The target is an anti-sigma factor antagonist.

Target sequence: MTVSGVGVLPFEVREHASGQEVEISGRIDVRSVPDVRLLLHEVIDTGTGDVLLNLADAEIGDATGLGVLVEAFNRARRAGRRLAVVDMTDRTERLLRASRLERALVHRPAGDSASGAPTAATVAPLTA

Starting nanobody, numbered sequentially like the target: EVQLVESGGGLVQPGRSLTLSCAASGFTFSIYGGGWYRQAPGKQRELVAAILLRRTAYADSVKGRFTISRDNAKNSIYLQMNSLRPEDTALYYCARIRSNNFERGPDYWGQGTQVTVSS

The predicted pose of the binder on its target:
């Protein structure tokens, strides 16, 4: 039996407490981006809550592959949803950091940004 | 609890049409996929049609005759079966699908509804 209409990259969608988790496996690059774009846009447009990307078994293979993740992030934000990567390889994390995308895309515990020390205001004079 | 409830099966003459329905509870078809499988006596269960997000897939034997659809408001999927043939006679199952690899199989099944196509 032949089944048509499926994409070329393996993916799985499952419910999560905060929304949906989407697992993508394989290489995300110029050849696979059309399928990845369609998948992510469909999940963003049809679900509710967060969109959590599991990229533990994926590789971002080129700039086009990185671009589709940025496109999805912006689409989710416009839809009032948060898109975040909840698992990835060390290589992918380094790529996101080097591309200055880690803060926007990577899921972090709630305390990271709030734990920053106040700067001059903390030692500001009490003379005001 | 996940439940899938099929309806709409019956006895019909060749060339006629039927619509199968499957109502889901415990999850939503808007995110998970849904599929129709069938099993004739003495045969293995086979995929007939699937819908996952906005993508559909069909067995070659039913393309052009069967159409799968989804109604998110009713949390249901449907199988419109046109131009029915005796070889479409089978027990039809609704199933939940999570992955675009349909060979891995669904994780939940309904009880099935019988479709019999005969004179």
């Amino acid at each position: 039996m032949t089944v048509s209409g499926v994409g070329v990259l393996p993916f799985e969608v499952r419910e999560h407490a905060s929304g949906q988790e989407v697992e993508i496996s394989g290489r995300i690059d110029v050849r696979s981006v059309p399928d990845v774009r369609l998948l992510l846009h469909e999940v963003i447009d049809t679900g509710t809550g967060d969109v959590l990307l599991n990229l533990a078994d994926a590789e971002i293979g080129d700039a086009t592959g990185l671009g589709v993740l940025v496109e999805a992030f912006n689409r989710a934000r416009r839809a009032g949803r948060r898109l975040a990567v909840v698992d990835m390889t060390d290589r992918t994390e380094r790529l996101l950091r080097a591309s200055r995308l880690e803060r926007a895309l990577v899921h972090r515990p709630a305390g990271d940004s709030a734990s920053g020390a106040p700067t001059a205001a903390t030692v500001a004079p009490l003379t005001a | 609890e996940v439940q899938l409830v099929e309806s709409g099966g019956g006895l019909v003459q060749p060339g006629r049409s039927l619509t199968l329905s499957c109502a889901a509870s415990g999850f939503t078809f808007s995110i998970y996929g849904g599929g129709w499988y069938r099993q004739a006596p003495g045969k293995q269960r086979e995929l007939v049609a699937a819908i996952l997000l906005r993508r559909t897939a069909y067995a070659d034997s039913v393309k052009g005759r069967f159409t799968i659809s989804r109604d998110n408001a009713k949390n249901s999927i449907y199988l419109q079966m046109n131009s029915l043939r005796p070889e479409d006679t089978a027990l039809y199952y609704c199933a939940r699908i999570r992955s675009n690899n349909f060979e891995r199989g669904p994780d939940y099944w309904g009880q099935g509804t019988q479709v019999t196509v005969s004179s």

All structures and binding changes here are computed predictions, not laboratory measurements.

The first mutant, R98W in CDR3, ranks worse than the starting design, which remains the current lead. Binder Arg98 forms a salt bridge with target Glu12 and a backbone-to-backbone hydrogen bond with target Val13, both on a strand. The mutant cannot be placed reliably on the target, so the cause is uncertain, but tryptophan's large double ring may fit poorly beside that strand.

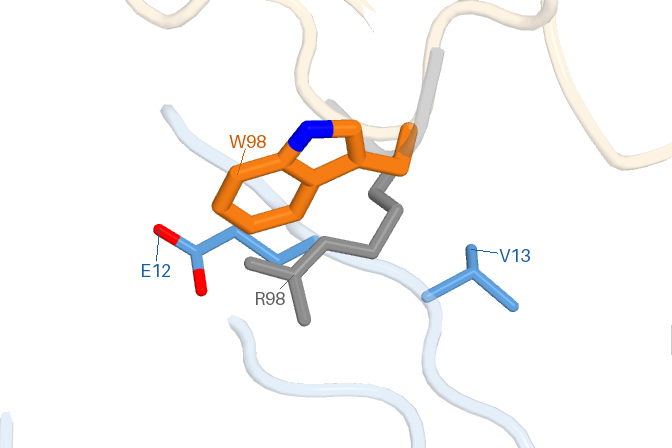
R98W beside target Glu12 and Val13, with the old side chain in gray, the new one in orange and target residues in blue. Each close-up shows one of several predicted models, with close polar atoms joined by dashes; the text counts only contacts that most of the models share.

Combining Y32L, R55Q and N100P, one in each CDR, is computed to be unfavorable. Binder Tyr32 and Arg55 only graze the target, whereas Asn100 hydrogen-bonds to the backbone of target Leu9 and Phe11. No dependable complex emerges for the mutant. Proline cannot donate hydrogen bonds and restricts a loop's shape, making it a plausible culprit, though its effect is not isolated.

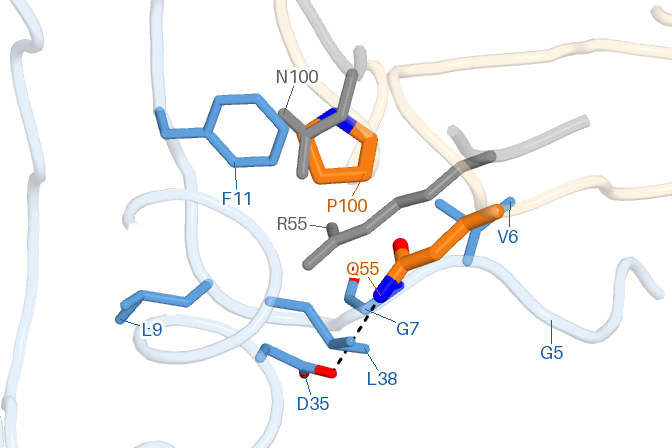
R55Q and N100P with nearby target residues, including Gly5, Leu9, Phe11 and Asp35.

The CDR2 pair L52N and A59T ranks worse. In the current lead, Leu52 rests against target Phe11 and Ala59 against target Met1. The mutant's binding position is unresolved, but both mutations put polar groups next to greasy side chains, where they may shed water without finding a hydrogen-bond partner.

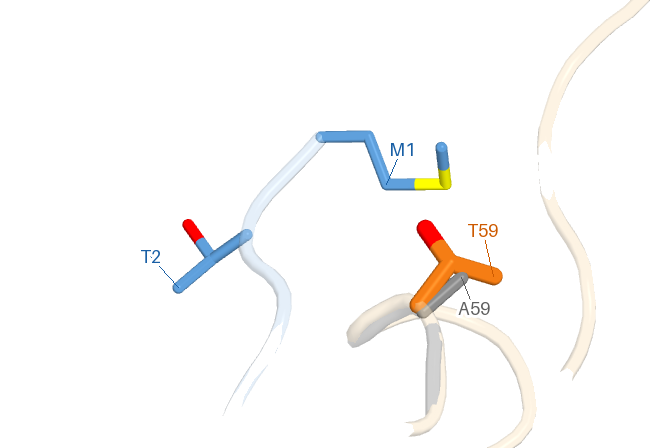
A59T near target Met1 and Thr2, with the mutant overlaid on the earlier design's pose.

On its own, N100E in CDR3 is computed to be unfavorable. The binder's asparagine lies against target Pro10 and Phe11 while bonding to the nearby backbone; the mutant yields no trustworthy arrangement. An amide can donate hydrogen bonds to backbone carbonyls, whereas glutamate's longer, negatively charged side chain cannot, which may explain the result.

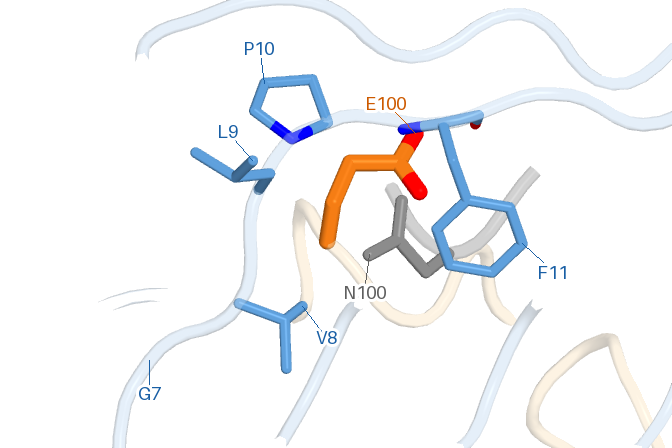
N100E beside the target stretch from Gly7 to Phe11.

R98I ranks better and becomes the current lead. Binder Ile98 gives up the salt bridge with target Glu12 but packs against that residue and keeps the backbone bond to target Val13. Nearby, binder Arg96 gains a salt bridge with target Glu15. Isoleucine's branched side chain favors an extended backbone, so it may suit pairing with the target strand.

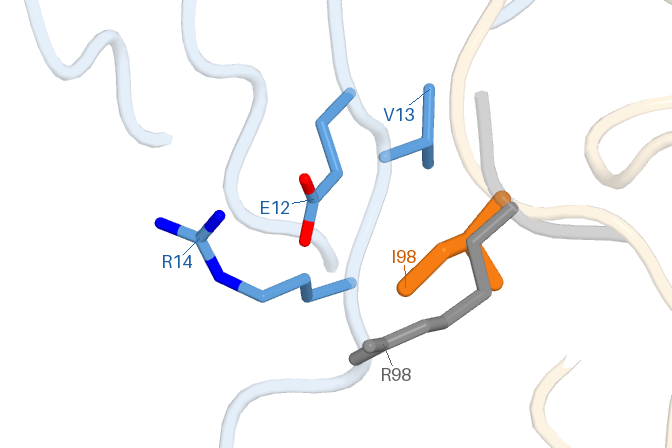
R98I alongside target Glu12, Val13 and Arg14.

With T28R in CDR1, the ranking is essentially unchanged, and the mutation is not kept. Binder Thr28 has no persistent contact, while arginine reaches the backbone of target Thr46 with a hydrogen bond. An added bond need not be a net gain, perhaps because holding a flexible side chain still has its own cost.

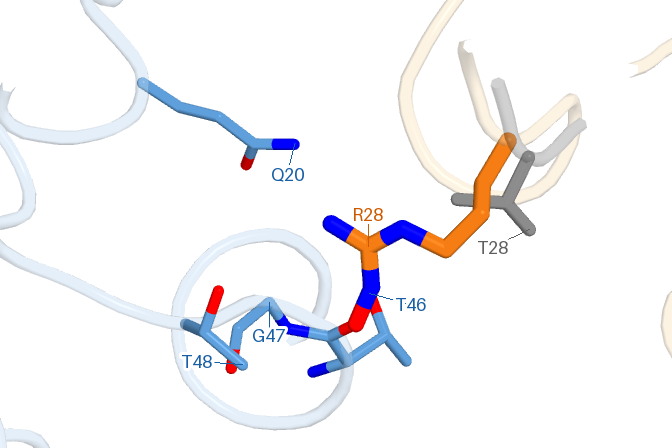
T28R near target Gln20, Thr46, Gly47 and Thr48.

The CDR3 mutation P106V ranks worse than the current lead. Binder Pro106 makes no lasting contact with the target, and the mutant's placement is uncertain, so contacts do not explain this outcome. Proline's rigid ring may help shape the loop that presents other residues.

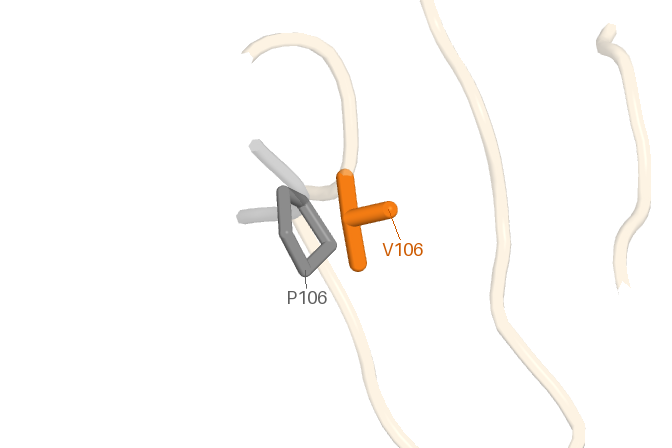
P106V, with no target residue close enough to be drawn.

Together, R54D, R55H and the reversion I98R rank about level with the current lead, which stays. In CDR2, Asp54 touches target Leu38 as arginine did. His55 retains contact with target Val8 but loses Arg55's packing against target Gly5, hydrogen bond to the Val6 backbone and salt bridge with Asp35. Binder Arg98 recovers its bridge to target Glu12, while the links from binder Arg96 to target Glu15 and binder Asp60 to target Thr2 disappear. Gains and losses may cancel.

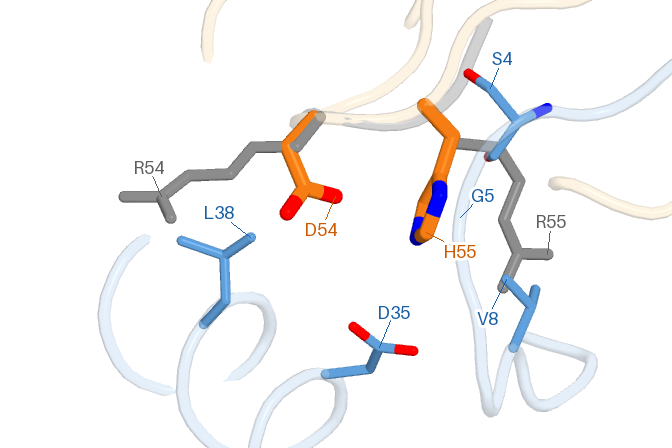
R55H and R54D near target Gly5, Val8, Asp35 and Leu38, with the old binder overlaid on the new pose.

R96S, at the base of CDR3, is computed to be strongly unfavorable. Binder Arg96 supplies the salt bridge to target Glu15, which short, neutral serine cannot replace, and the mutant has no reliable docking position. Since the previous mutant loses that bridge without falling in rank, arginine may also support the loop's structure.

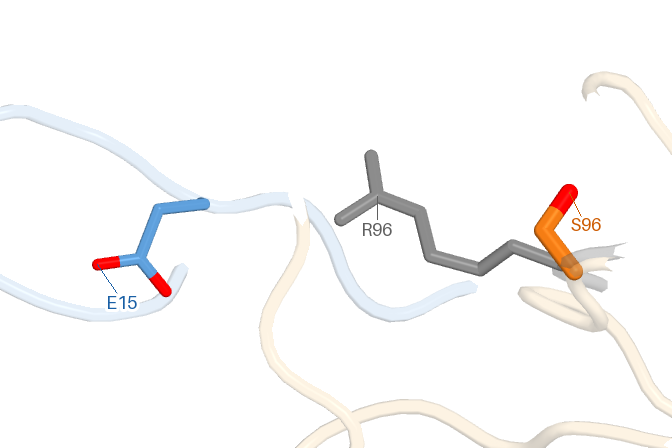
R96S and target Glu15.

The N100L mutant ranks far worse. Binder Asn100 hydrogen-bonds to the main chain of target Leu9 and Phe11, and its own backbone pairs with that of Phe11. Leucine's contacts cannot be assigned with confidence. It is close to asparagine in size but has no polar group, suggesting that this site needs hydrogen bonding as well as a good fit.

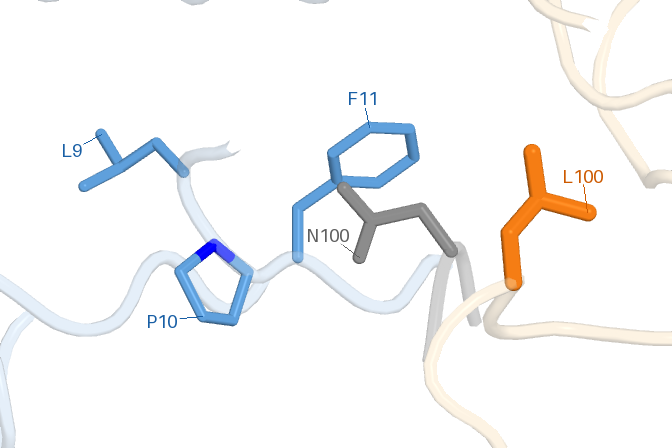
N100L beside target Leu9, Pro10 and Phe11, with the mutant overlaid on the earlier design's pose.

In CDR1, I31H is computed to be highly unfavorable. Binder Ile31 sits against target Val13 on the strand and Thr46 on a helix. No convincing complex is predicted with histidine, whose flat, polar ring is probably a poor substitute for a branched hydrocarbon between these surfaces.

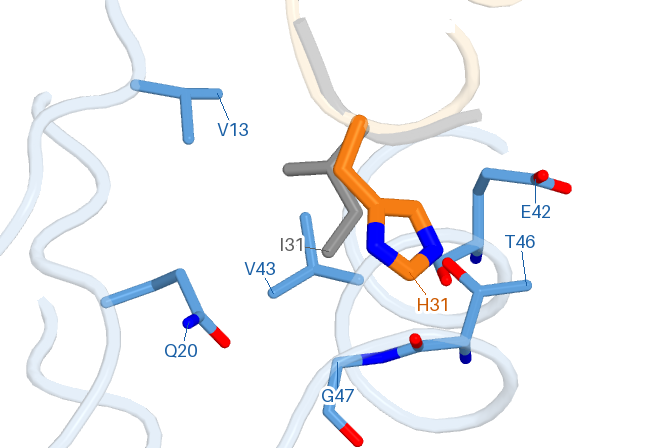
I31H near target Val13, Glu42, Val43 and Thr46, with the mutant overlaid on the earlier design's pose.

L52F in CDR2 is computed to be favorable and is carried forward. Binder Phe52 keeps leucine's contact with target Phe11 and also reaches Val13, so the larger ring plausibly covers this hydrophobic patch more fully. The surroundings adjust too: binder Thr28 gains hydrogen bonds to target Glu15, and binder Ser30 bonds to target Glu42. Meanwhile, binder Ile31 leaves target Val13 and Thr46, and binder Leu53 leaves target Glu42.

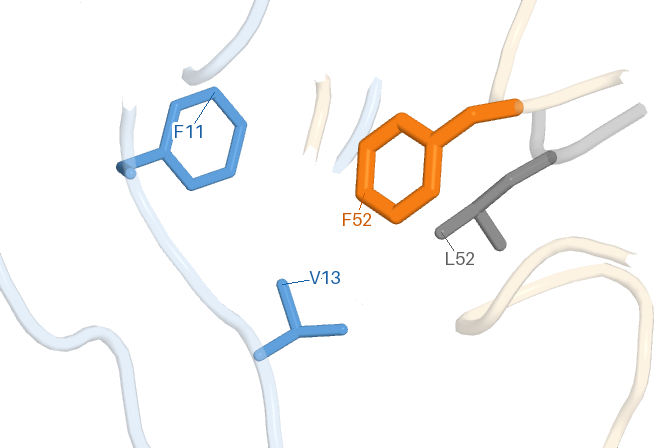
L52F next to target Phe11 and Val13.

Further along CDR2, A59M ranks worse. Binder Ala59 has no stable contact in the current lead, and methionine only brushes target Met1. The CDR1 hydrogen bonds just gained are lost, although other contacts appear, including a backbone bond between binder Thr56 and target Ser4. The longer side chain may shift the binder while adding little packing of its own.

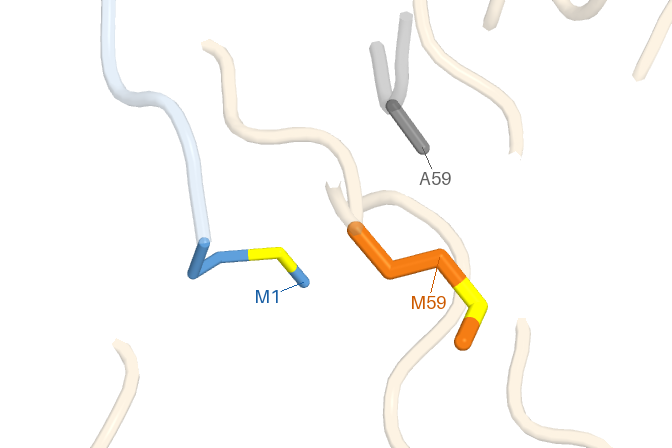
A59M and target Met1.

The mutant carrying Y32F, N100S and R104K ranks better and becomes the current lead. In CDR1, Phe32 still lies along target Val13, Arg14 and Glu15, without tyrosine's hydrogen bond to the Glu15 backbone. In CDR3, Ser100 packs against target Phe11 and bonds to its backbone, giving up asparagine's contacts with target Leu9, Pro10 and Asp35. Binder Lys104 preserves the salt bridge to target Glu12.

Elsewhere, binder Ser30 and Ile31 engage target Thr46 and binder Leu53 meets target Phe11, while the bonds from binder Thr28 and Ser30 to target Glu15 and Glu42 vanish. No single mutation can take the credit, but serine retains a hydrogen-bond donor that the proline, glutamate and leucine side chains lack.

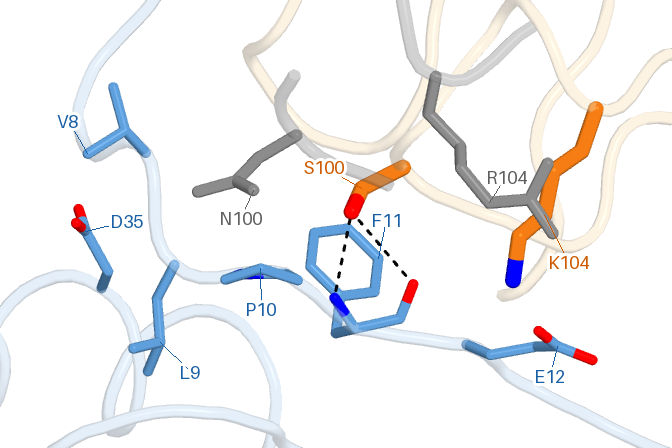
N100S and R104K with target Val8 through Glu12 and Asp35.

Applied to this new background, T28R is computed to be unfavorable. Binder Thr28 again has no regular partner, and arginine hydrogen-bonds to target Thr46. However, binder Ser30 and Ile31 lose their hold on that residue, and binder Ile31, Leu53 and Arg54 pick up target Leu39, Asp35 and Pro34, respectively. Arginine may displace useful contacts, which would explain how a previously neutral mutation becomes costly.

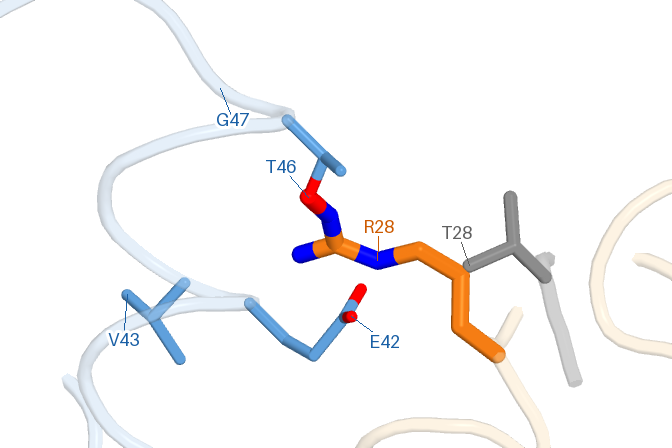
T28R near target Glu42, Val43, Thr46 and Gly47.

Pairing R54D with I98Y ranks better, and both mutations are kept. Their direct partners are unchanged: binder Asp54 touches target Leu38, while binder Tyr98 lies against target Glu12 and keeps the backbone bond to target Val13. Binder Arg55 gains contact with target Phe11 and a hydrogen bond to the Leu9 backbone, binder Ser99 bonds to target Glu12, and binder Phe102 loses target Met1. The benefit may come through these neighbors, and it cannot be assigned to either mutation alone. Tyrosine does show that position 98 can accept an aromatic ring in this background.

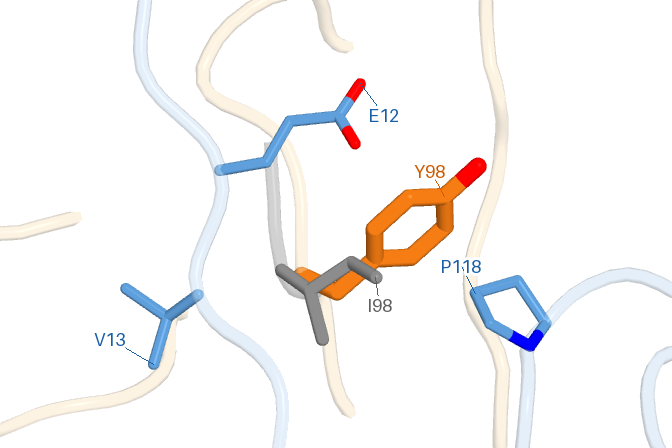
I98Y near target Glu12, Val13 and Pro118, with the old binder overlaid on the new pose.

This mutant is the best design overall and ranks far better than the starting nanobody. It carries Y32F, L52F, R54D, R98Y, N100S and R104K, and its interface is predicted with confidence.

Final sequence: EVQLVESGGGLVQPGRSLTLSCAASGFTFSIFGGGWYRQAPGKQRELVAAIFLDRTAYADSVKGRFTISRDNAKNSIYLQMNSLRPEDTALYYCARIYSSNFEKGPDYWGQGTQVTVSS

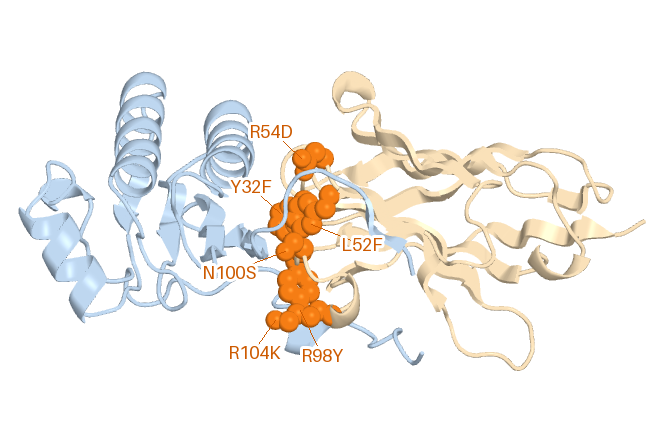
The whole final complex, with the target in pale blue, the binder in pale orange and side chains that differ from the start as orange spheres.

The predictions favor a binder whose CDR3 follows the target strand from Phe11 to Glu15, with backbone bonds from binder position 98 to target Val13 and from position 100 to target Phe11. Position 98 does well with a packing side chain such as isoleucine or tyrosine and needs no charge. Position 100 suits a small, neutral hydrogen-bond donor, serine or asparagine. Lysine or arginine at binder position 104 complements target Glu12. Binder Arg96 and Pro106 are worth keeping, even though neither is among the final interface contacts.

Around that strand, the predictions favor hydrophobic cover: binder Phe52 and Leu53 on target Phe11, an aromatic ring at binder position 32 along target Val13 to Glu15, and binder Ile31 on the target helix at Val43 and Thr46. Binder Arg55 lies along the target loop from Gly7 to Leu9, while the backbones of binder Thr56 and Tyr58 pair with target Ser4 and Thr2.

The computed rankings argue against tryptophan at binder position 98, glutamate or leucine at 100, histidine at 31 and methionine at 59. Proline at 100, asparagine at 52 and threonine at 59 are also suspect, though tested only in combinations. Arginine at 28 is best left out, since its extra hydrogen bond brings no predicted gain and can come at the expense of neighboring contacts.